# Tuning an antibody against YjcQ, mutation by mutation

The target, the YjcQ protein from Bacilli: MDKKKLRYAILKEVDKGNLLLDEKDFEVDQKNFDAQVKFLVEEGYLKGLFKGDGRLWFNEHTVRLTEAGEDYLSENSTFNKTYTGLKEIRDWLKL

The starting antibody Fv: VH: QVQLVQSGAEVKKPGASVKVSCKASGYTFTDSRMVWVRQAPGQGLEWMGDLVVSNGKTFYSENFKGRVTMTRDTSTSTVYMELSSLRSEDTAVYYCARTTDPPLGFSHWGQGTLVTVSS VL: DIQMTQSPSSLSASVGDRVTITCQASQDIDNDLSWYQQKPGKAPKLLIYYAKKLQDGVPSRFSGSGSGQDYTLTISSLQPEDFATYYCLQDYDDPKTFGQGTKLEIK

Backbone model:
């Protein structure tokens, strides 16, 4: 699993207005998904997730990208050329 | 100025229930999470559970599973913690505390509510 | 459950002393640790969050350090108002757990 691709996909889906996300949406295991979400929150790319049961959870009322998160998407625009959304996410993460 | 004001002390008999209130002011109530922590006399601190104010989601300690219920009333900016089937070991000071999502520590605490359970 | 073990359970110190209090987690908690001060009859007060970040309004003589399983609270020059009980808290996994506390007394 490519960590940078998963991070991009998570941020991109939030940017598109997909605010209730979990590991099943990205067809990855929970441990890997949670690690990338924690990274994105700790580095200041995402805000508004809540913690419970040892996890960060998406909350459709409060989740948003920060300015840094938006900048991350702009700086990684090469992924945008091949990223087609969640429908083909498993194949895209393998590229 | 953030303030959390709790309801007054309570004396209960074993088997009863208690409902403690925590009224918040000085911040946007729905932007935070409310935590409940208790402290038995002369003892340390014990986490009871969290309530995410914006959506009402709760996370309870297994030590209180089935006995604790946390609710909120956004119209009065108040959170409630109800503990049922009380026993003498539930005698404690009960605190509400504010944190954020993601949590940045329990930044503000209520004054505490003493609940005494005696026969 | 993650156990948090504080050391020492109590200590006596004089004004001006450098004091260290440690907290050991039973597993790696990835800096999801905070420190609280509590005086008798009062609610706890947040001092440090994310292992080392100083809460607003807390004097700079308080600092936090550590990573993984081992965390330290340091008071660089003890003041009369610092005599209290200190608790660590892990918020890495539920149930959230406090250390048993460290009582700091005047010598």
């Amino acid at each position: 699993m490519d960590k940078k691709k998963l991070r991009y996909a998570i941020l991109k889906e939030v940017d598109k207005g997909n605010l209730l996300l979990d590991e099943k949406d990205f067809e990855v295991d929970q441990k890997n998904f949670d690690a990338q979400v924690k990274f994105l929150v700790e580095e200041g790319y995402l805000k508004g997730l809540f913690k419970g049961d040892g996890r960060l959870w998406f909350n459709e009322h409060t989740v948003r990208l920060t300015e840094a998160g938006e900048d991350y998407l702009s700086e990684n625009s090469t992924f945008n050329k091949t990223y087609t959304g969640l429908k083909e996410i498993r194949d895209w993460l393998k590229l | 100025q953030v303030q959390l004001v709790q309801s007054g002390a309570e004396v209960k008999k074993p088997g009863a229930s208690v409902k403690v209130s925590c009224k918040a002011s000085g911040y946007t109530f729905t932007d935070s999470r409310m935590v409940w922590v208790r402290q038995a006399p002369g003892q340390g601190l014990e986490w009871m559970g969290d309530l995410v104010v914006s959506n009402g989601k709760t996370f309870y300690s297994e030590n209180f599973k089935g006995r604790v219920t946390m609710t909120r009333d956004t119209s009065t900016s108040t959170v409630y913690m109800e503990l049922s089937s009380l026993r003498s070991e539930d005698t404690a000071v009960y605190y509400c505390a504010r944190t954020t999502d993601p949590p940045l520590g329990f930044s503000h605490w209520g004054q505490g509510t003493l609940v005494t359970v005696s026969s | 459950d993650i156990q948090m073990t504080q050391s020492p359970s109590s200590l006596s110190a004089s004004v001006g002393d450098r004091v260290t209090i440690t907290c050991q987690a039973s597993q790696d908690i990835d800096n999801d640790l905070s420190w609280y001060q509590q005086k008798p009859g009062k609610a706890p007060k947040l001092l440090i969050y994310y292992a080392k970040k100083l809460q607003d309004g807390v004097p700079s003589r308080f600092s936090g350090s550590g990573s993984g399983q081992d965390y330290t609270l340091t008071i660089s020059s003890l003041q009369p108002e610092d005599f209290a009980t200190y608790y660590c808290l892990q918020d890495y996994d539920d149930p959230k757990t406090f250390g048993q506390g460290t009582k700091l007394e005047i010598k």

The site on YjcQ combines a helical patch (Lys38, Val41, Glu42), strand residues (Phe50, Lys51, Gly52, Leu56, Trp57) and neighboring loops. Antibody residues carry a VH or VL label and are numbered sequentially along each chain; unlabelled residues belong to the target.

Every structure here is a computed model, and every outcome is a prediction, not a measurement. Each round is compared with the parent sequence, the best design up to that point.

## Round 1: VL Asp94→Asn

VL Asp94 hydrogen-bonds to the backbone of Asp53, close to that residue's own negative charge. What does a neutral amide do here?

Result: The calculation disfavors it, and no reliable pose emerges. Asparagine may be a poorer acceptor for the backbone hydrogen bond, outweighing any relief from repulsion.

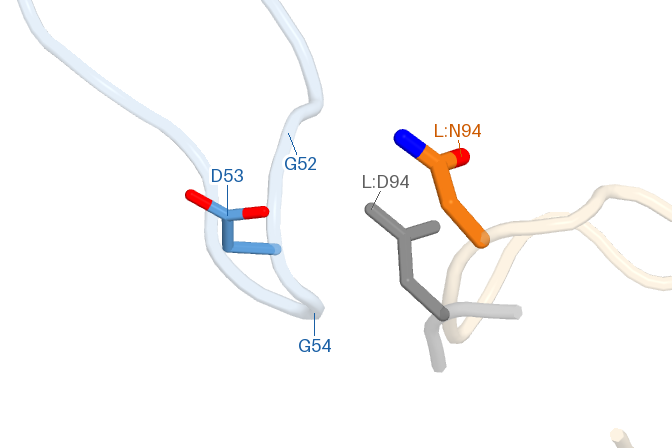
VL Asp94→Asn near Gly52, Asp53 and Gly54, with the old side chain gray, the new one orange and target residues blue. In every panel, a dashed line is a polar contact in that particular model; the description keeps to bonds found in a majority of the models.

## Round 2: VH Asp50→Asn/Phe59→Ile

VH Asp50 has no consistent target contact, while VH Phe59 lies against Phe50, Gly52 and Asp53. How do an amide and a branched side chain fare?

Result: The predicted effect is negative, and the pose is uncertain. Isoleucine may cover this surface less well than a flat ring, though either mutation could be responsible.

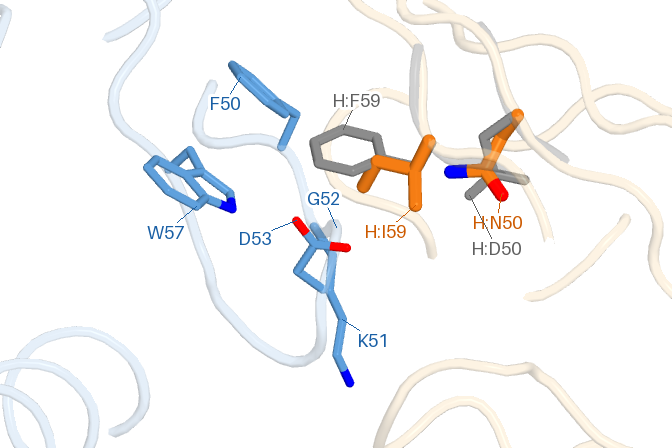
VH Asp50→Asn/Phe59→Ile, laid onto the parent's pose near Phe50, Gly52 and Asp53.

## Round 3: VH Lys57→Arg/Phe59→Trp

VH Lys57 and VH Phe59 both rest on Phe50. What happens when both grow?

Result: The pair is favored and becomes the parent sequence. Both residues now meet Trp57 instead of Phe50, and VH Trp59 still covers Gly52 and Asp53. Elsewhere, VH Arg33 picks up Phe50, VH Ser54 reaches His61 and VL Tyr50 meets Glu42, while VH Pro103 leaves Lys51. Broad, flat groups plausibly suit Trp57, but the credit cannot be divided.

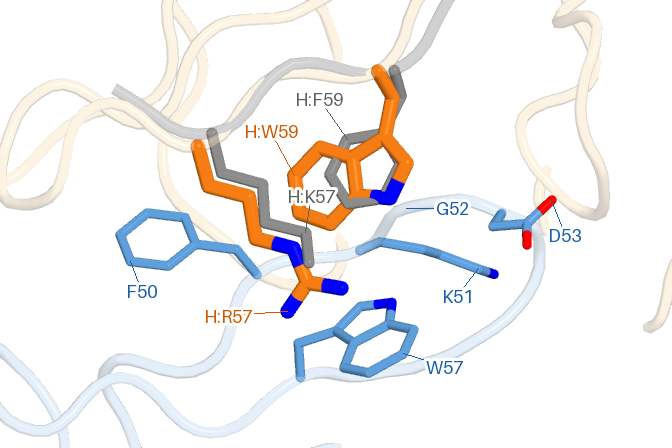
VH Lys57→Arg/Phe59→Trp beside Phe50, Gly52, Asp53 and Trp57.

## Round 4: VH Arg57→Met/VL Tyr92→Leu

VH Arg57 leans on Trp57, and VL Tyr92 grazes Lys51 and Gly54. Can aliphatic side chains stand in?

Result: The calculation strongly disfavors them and cannot place the antibody with confidence. Losing either arginine's contact with the indole or the tyrosine ring could explain it.

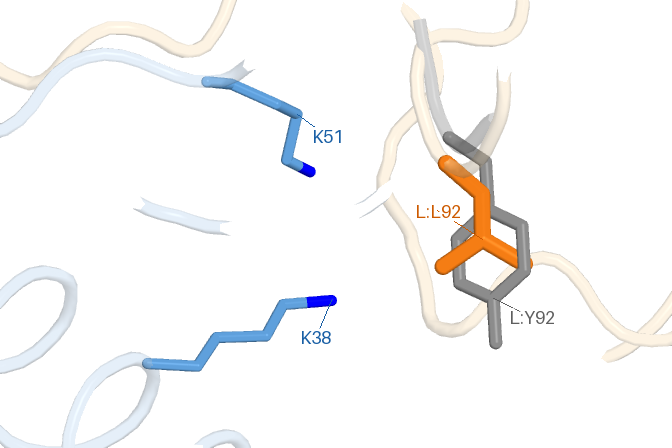
VL Tyr92→Leu near Lys38 and Lys51.

## Round 5: VH Pro102→Ile

VH Pro102 only brushes Val41. What does a larger hydrophobic residue do?

Result: The prediction is essentially unchanged, so the parent stays. Isoleucine skims Val41 and Lys47, apparently without settling against either.

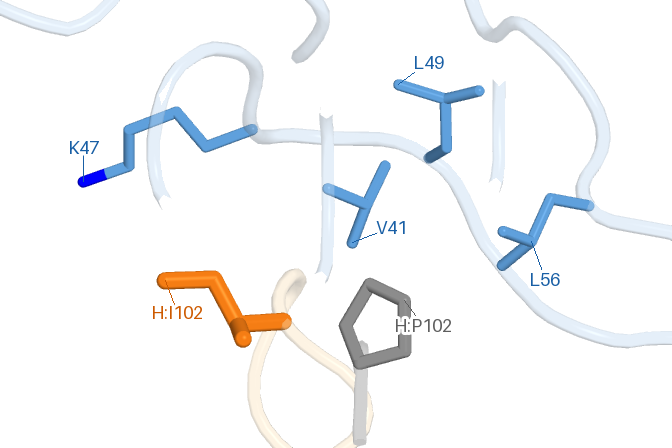
VH Pro102→Ile with Val41, Lys47, Leu49 and Leu56.

## Round 6: VL Tyr50→Asp

VL Tyr50 sits against Glu42. How does a short acid compare?

Result: The predicted effect is strongly negative, with no dependable pose. The mutation removes the ring and probably sets one negative charge against another.

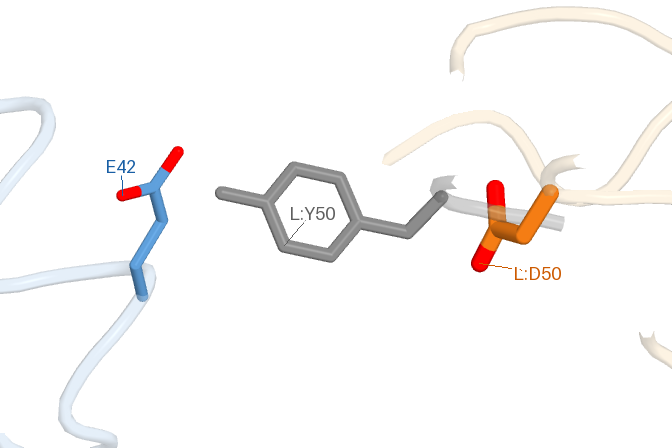
VL Tyr50→Asp opposite Glu42.

## Round 7: VH Ser32→Trp/Asn55→His

VH Ser32 lightly touches Phe50, as VH Asn55 does Asn59 and His61. What comes of placing rings at both positions?

Result: They are heavily disfavored, and the model finds no convincing arrangement. Crowding is plausible, especially from tryptophan, but neither mutation is tested alone.

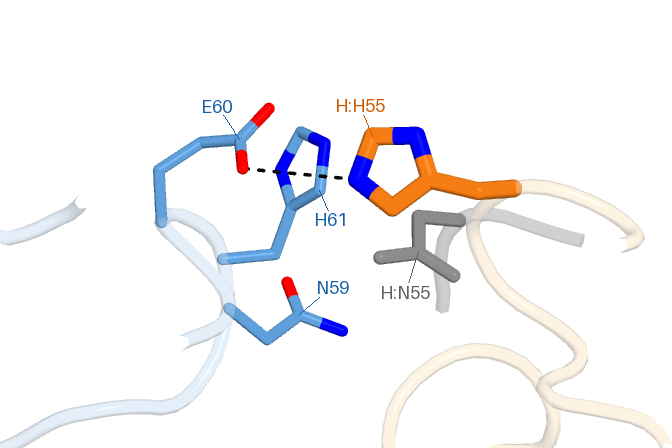
VH Asn55→His near Asn59, Glu60 and His61.

## Round 8: VH Asp101→Leu/VL Asp32→Val

VH Asp101 grazes Gly48 and Leu49. VL Asp32 forms salt bridges with Lys38 and Lys51, though it also lies near Glu42. What if both turn hydrophobic?

Result: The calculation is firmly against the pair, and the pose becomes unreliable. Valine cannot pair with the lysines, a likely cost, and leucine may add its own.

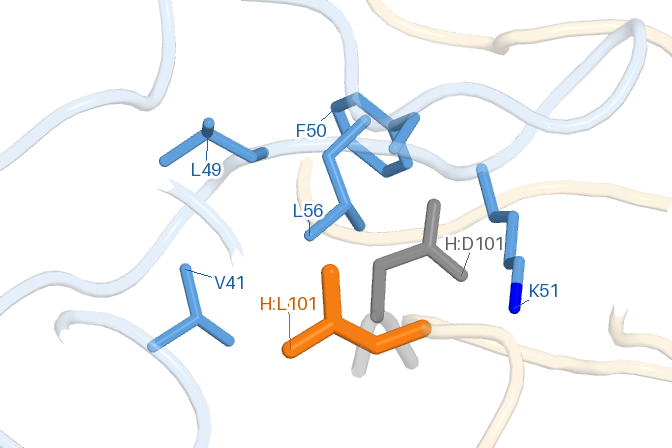
VH Asp101→Leu, laid onto the parent's pose near Leu49, Phe50 and Lys51.

## Round 9: VL Asp30→Ser

VL Asp30 also forms a salt bridge with Lys38. How much does its charge matter?

Result: The predicted effect is neutral, and the parent is kept. Serine makes only glancing contact with Lys38. This bridge seems dispensable, perhaps because VL Asp32 pairs with the same lysine.

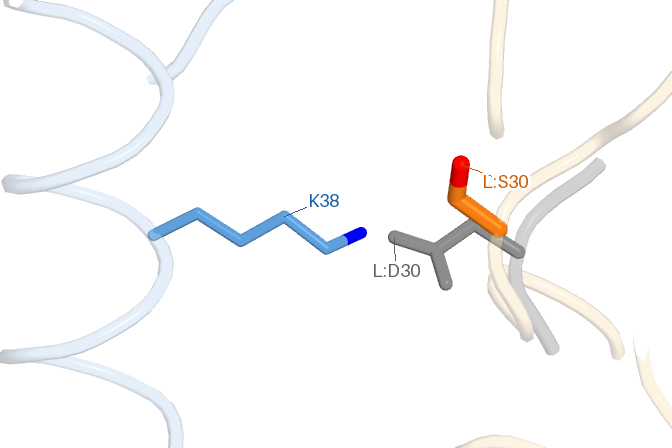
VL Asp30→Ser beside Lys38.

## Round 10: VH Asp101→Ser

VH Asp101 sits at the edge of Gly48 and Leu49. What does a small hydroxyl side chain offer?

Result: The calculation has no real preference, so the aspartate remains. Serine nestles against Gly48 and hydrogen-bonds to the Gly48 and Leu49 backbone, while VL Asp93 bonds to the backbone of Gly54. A small polar residue appears to fit, but the added bonds bring no predicted gain.

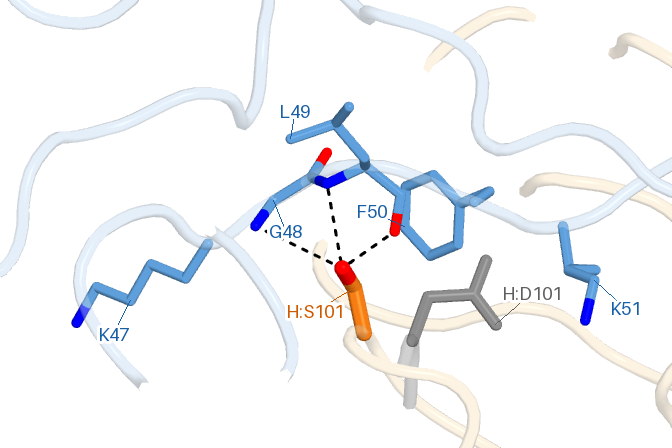
VH Asp101→Ser with Lys47, Gly48 and Leu49.

## Round 11: VL Asp30→Trp

Could an indole take the place of the VL Asp30 salt bridge to Lys38?

Result: It is strongly disfavored, with no trustworthy pose. Since serine is tolerated, bulk is a likelier cause than the missing charge.

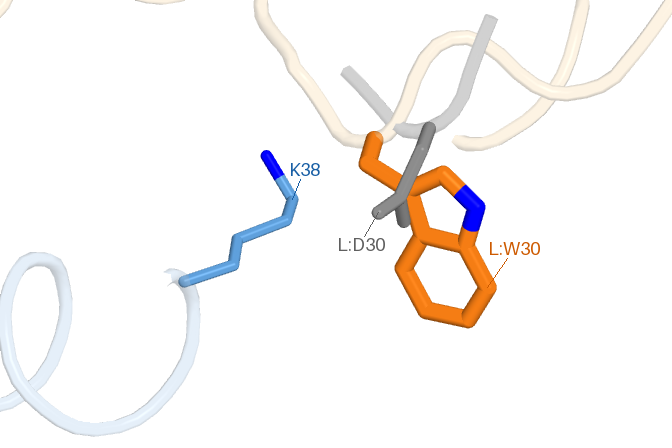
VL Asp30→Trp beside Lys38.

## Round 12: VH Ser54→Tyr/Asp101→Asn

VH Ser54 hydrogen-bonds to Asn59 and contacts His61, while VH Asp101 skims Gly48 and Leu49. How do a ring and an amide fare?

Result: The predicted effect is sharply negative, and the pose is unresolved. VH position 101 can do without its charge, so suspicion falls on tyrosine crowding the Asn59 loop, though asparagine is not cleared.

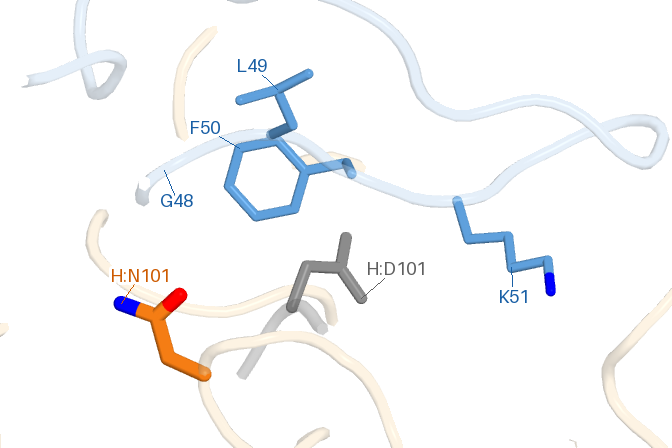
VH Asp101→Asn, laid onto the parent's pose near Gly48, Leu49 and Phe50.

## Round 13: VH Thr30→Asn

VH Thr30 just reaches Thr62. Does a different polar group matter?

Result: The prediction hardly moves, and the parent stands. Asparagine touches Thr62 just as faintly, suggesting a peripheral position. VH Trp59 gains a hydrogen bond to Asp53 without evident benefit.

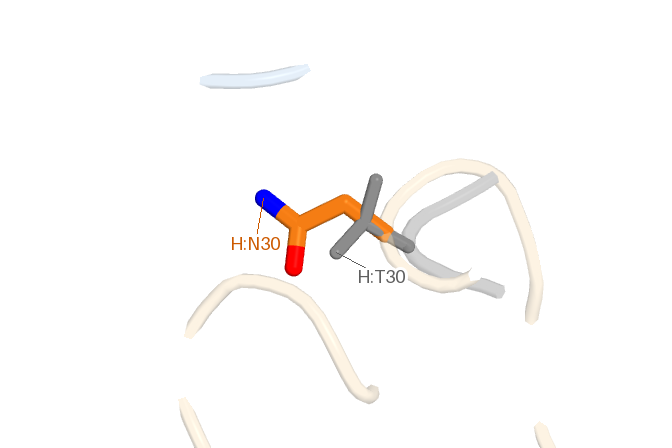
VH Thr30→Asn, with no target residue close enough to draw.

## Round 14: VH Asp101→Ile

What happens when VH Asp101, beside Gly48 and Leu49, becomes hydrophobic with no accompanying mutation?

Result: The calculation strongly disfavors it and yields no credible pose. Unlike aspartate or serine, the branched side chain cannot hydrogen-bond to the nearby backbone and may crowd it.

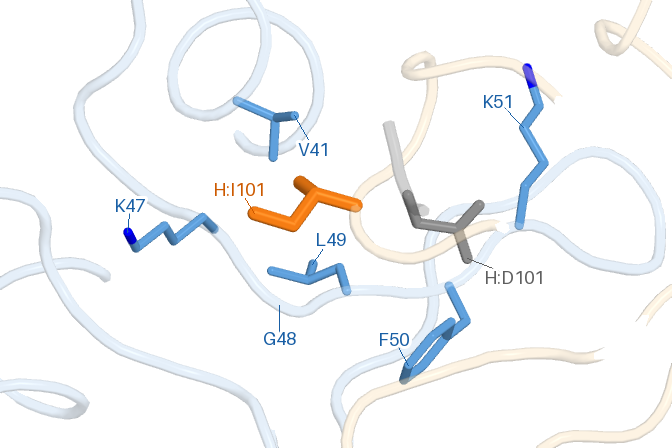
VH Asp101→Ile near Lys47, Gly48 and Leu49.

## Round 15: VH Pro102→Tyr

VH Pro102 still makes only faint contact with Val41. What does an aromatic ring with a hydroxyl do?

Result: The predicted effect is strongly positive, giving a new parent sequence. Tyrosine lies against Lys38, Val41, Lys51 and Leu56, hydrogen-bonds to Lys38 and pairs backbone to backbone with Leu49. VH Asp101 settles on Gly48, the VL Tyr92 backbone bonds to Lys51, and VL Asp93 bonds to the Gly54 backbone.

Isoleucine also frees the backbone NH that proline lacks, yet gains nothing. Tyrosine's reach and polar tip therefore seem to be what this hollow needs.

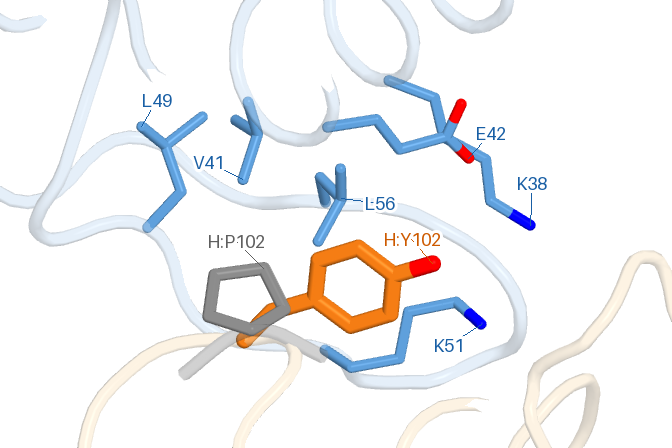
VH Pro102→Tyr among Lys38, Val41, Leu49, Lys51 and Leu56.

## Round 16: VH Arg33→Gln/Leu104→Ser

VH Arg33 contacts Phe50 and hydrogen-bonds to the Lys51 backbone; VH Leu104 has no lasting target contact. How do smaller, neutral polar residues compare?

Result: The calculation favors the pair, which is carried forward. Glutamine keeps arginine's contacts, serine stays clear of the target, and the VL Asp93 bond to Gly54 disappears. The contacts do not explain the gain, though shedding positive charge near Lys51 might help.

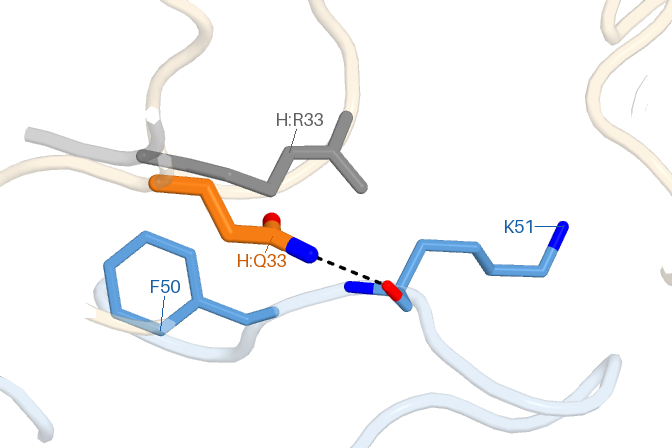
VH Arg33→Gln beside Phe50 and Lys51.

## Round 17: VH Thr30→Ile/Trp59→Phe

VH Thr30 brushes Thr62, and VH Trp59 now spans Lys51, Gly52, Asp53 and Trp57. What do a hydrophobic edge and a smaller ring change?

Result: The predicted effect is negligible, so the parent holds. Isoleucine grazes His61 and Thr62. Phenylalanine loses Lys51 but keeps the rest, suggesting that either ring serves.

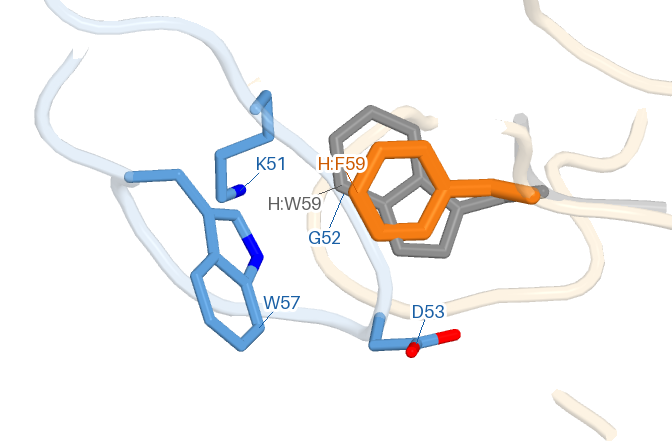
VH Trp59→Phe with Lys51, Gly52, Asp53 and Trp57.

## Round 18: VH Trp59→Phe/Ser107→Ala

VH Trp59 covers that same stretch, while VH Ser107 has no stable target contact. How does phenylalanine fare alongside alanine?

Result: The calculation rates the variant level with the parent, which is retained. Phenylalanine again covers Gly52, Asp53 and Trp57, alanine makes no steady contact, and the VL Asp30 backbone gains a hydrogen bond to Lys38. The larger ring again looks optional.

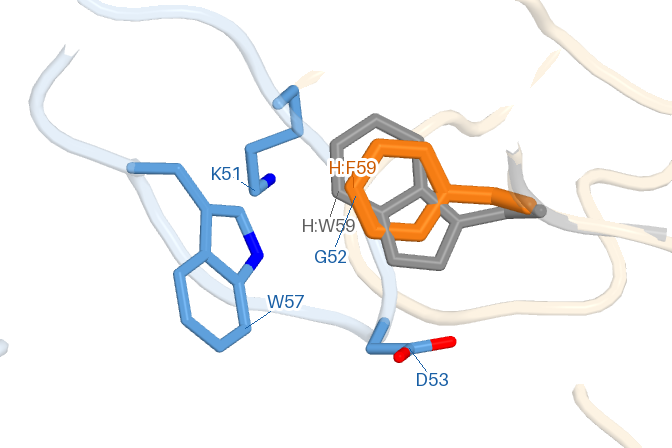
VH Trp59→Phe near Gly52, Asp53 and Trp57.

## The final design

The best design comes from round 16 and carries VH Arg33→Gln/Lys57→Arg/Phe59→Trp/Pro102→Tyr/Leu104→Ser. The calculation strongly favors it over the start and models its interface with confidence.

Its sequence: VH: QVQLVQSGAEVKKPGASVKVSCKASGYTFTDSQMVWVRQAPGQGLEWMGDLVVSNGRTWYSENFKGRVTMTRDTSTSTVYMELSSLRSEDTAVYYCARTTDYPSGFSHWGQGTLVTVSS VL: DIQMTQSPSSLSASVGDRVTITCQASQDIDNDLSWYQQKPGKAPKLLIYYAKKLQDGVPSRFSGSGSGQDYTLTISSLQPEDFATYYCLQDYDDPKTFGQGTKLEIK

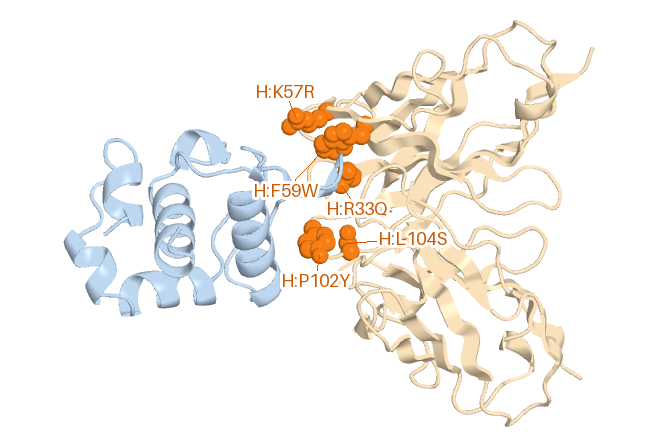
The final complex, with the target pale blue, the antibody pale orange and the side chains that differ from the start as orange spheres.

## What YjcQ wants from a binder

The predictions most clearly favor tyrosine at VH 102, reaching among Lys38, Val41, Lys51 and Leu56. They also favor an aromatic ring at VH 59 over Gly52 and Asp53, with VH Arg57 against Trp57. VH Gln33 holds Phe50 and the Lys51 backbone without needing a charge.

On the light chain, the models support keeping VL Asp32 paired with Lys38 and Lys51, VL Tyr50 against Glu42, and VL Asp94 at the Asp53 backbone, although the evidence for VL Asp32 comes from a double mutation. VH 101 and VL 30 suit small polar residues, either aspartate or serine.

The calculation argues against an acid facing Glu42, a branched hydrophobe at VH 101 and a bulky ring at VL 30. Less certainly, it discourages rings at VH 32, 54 and 55, and aliphatic replacements at VH 57, VH 59 and VL 92.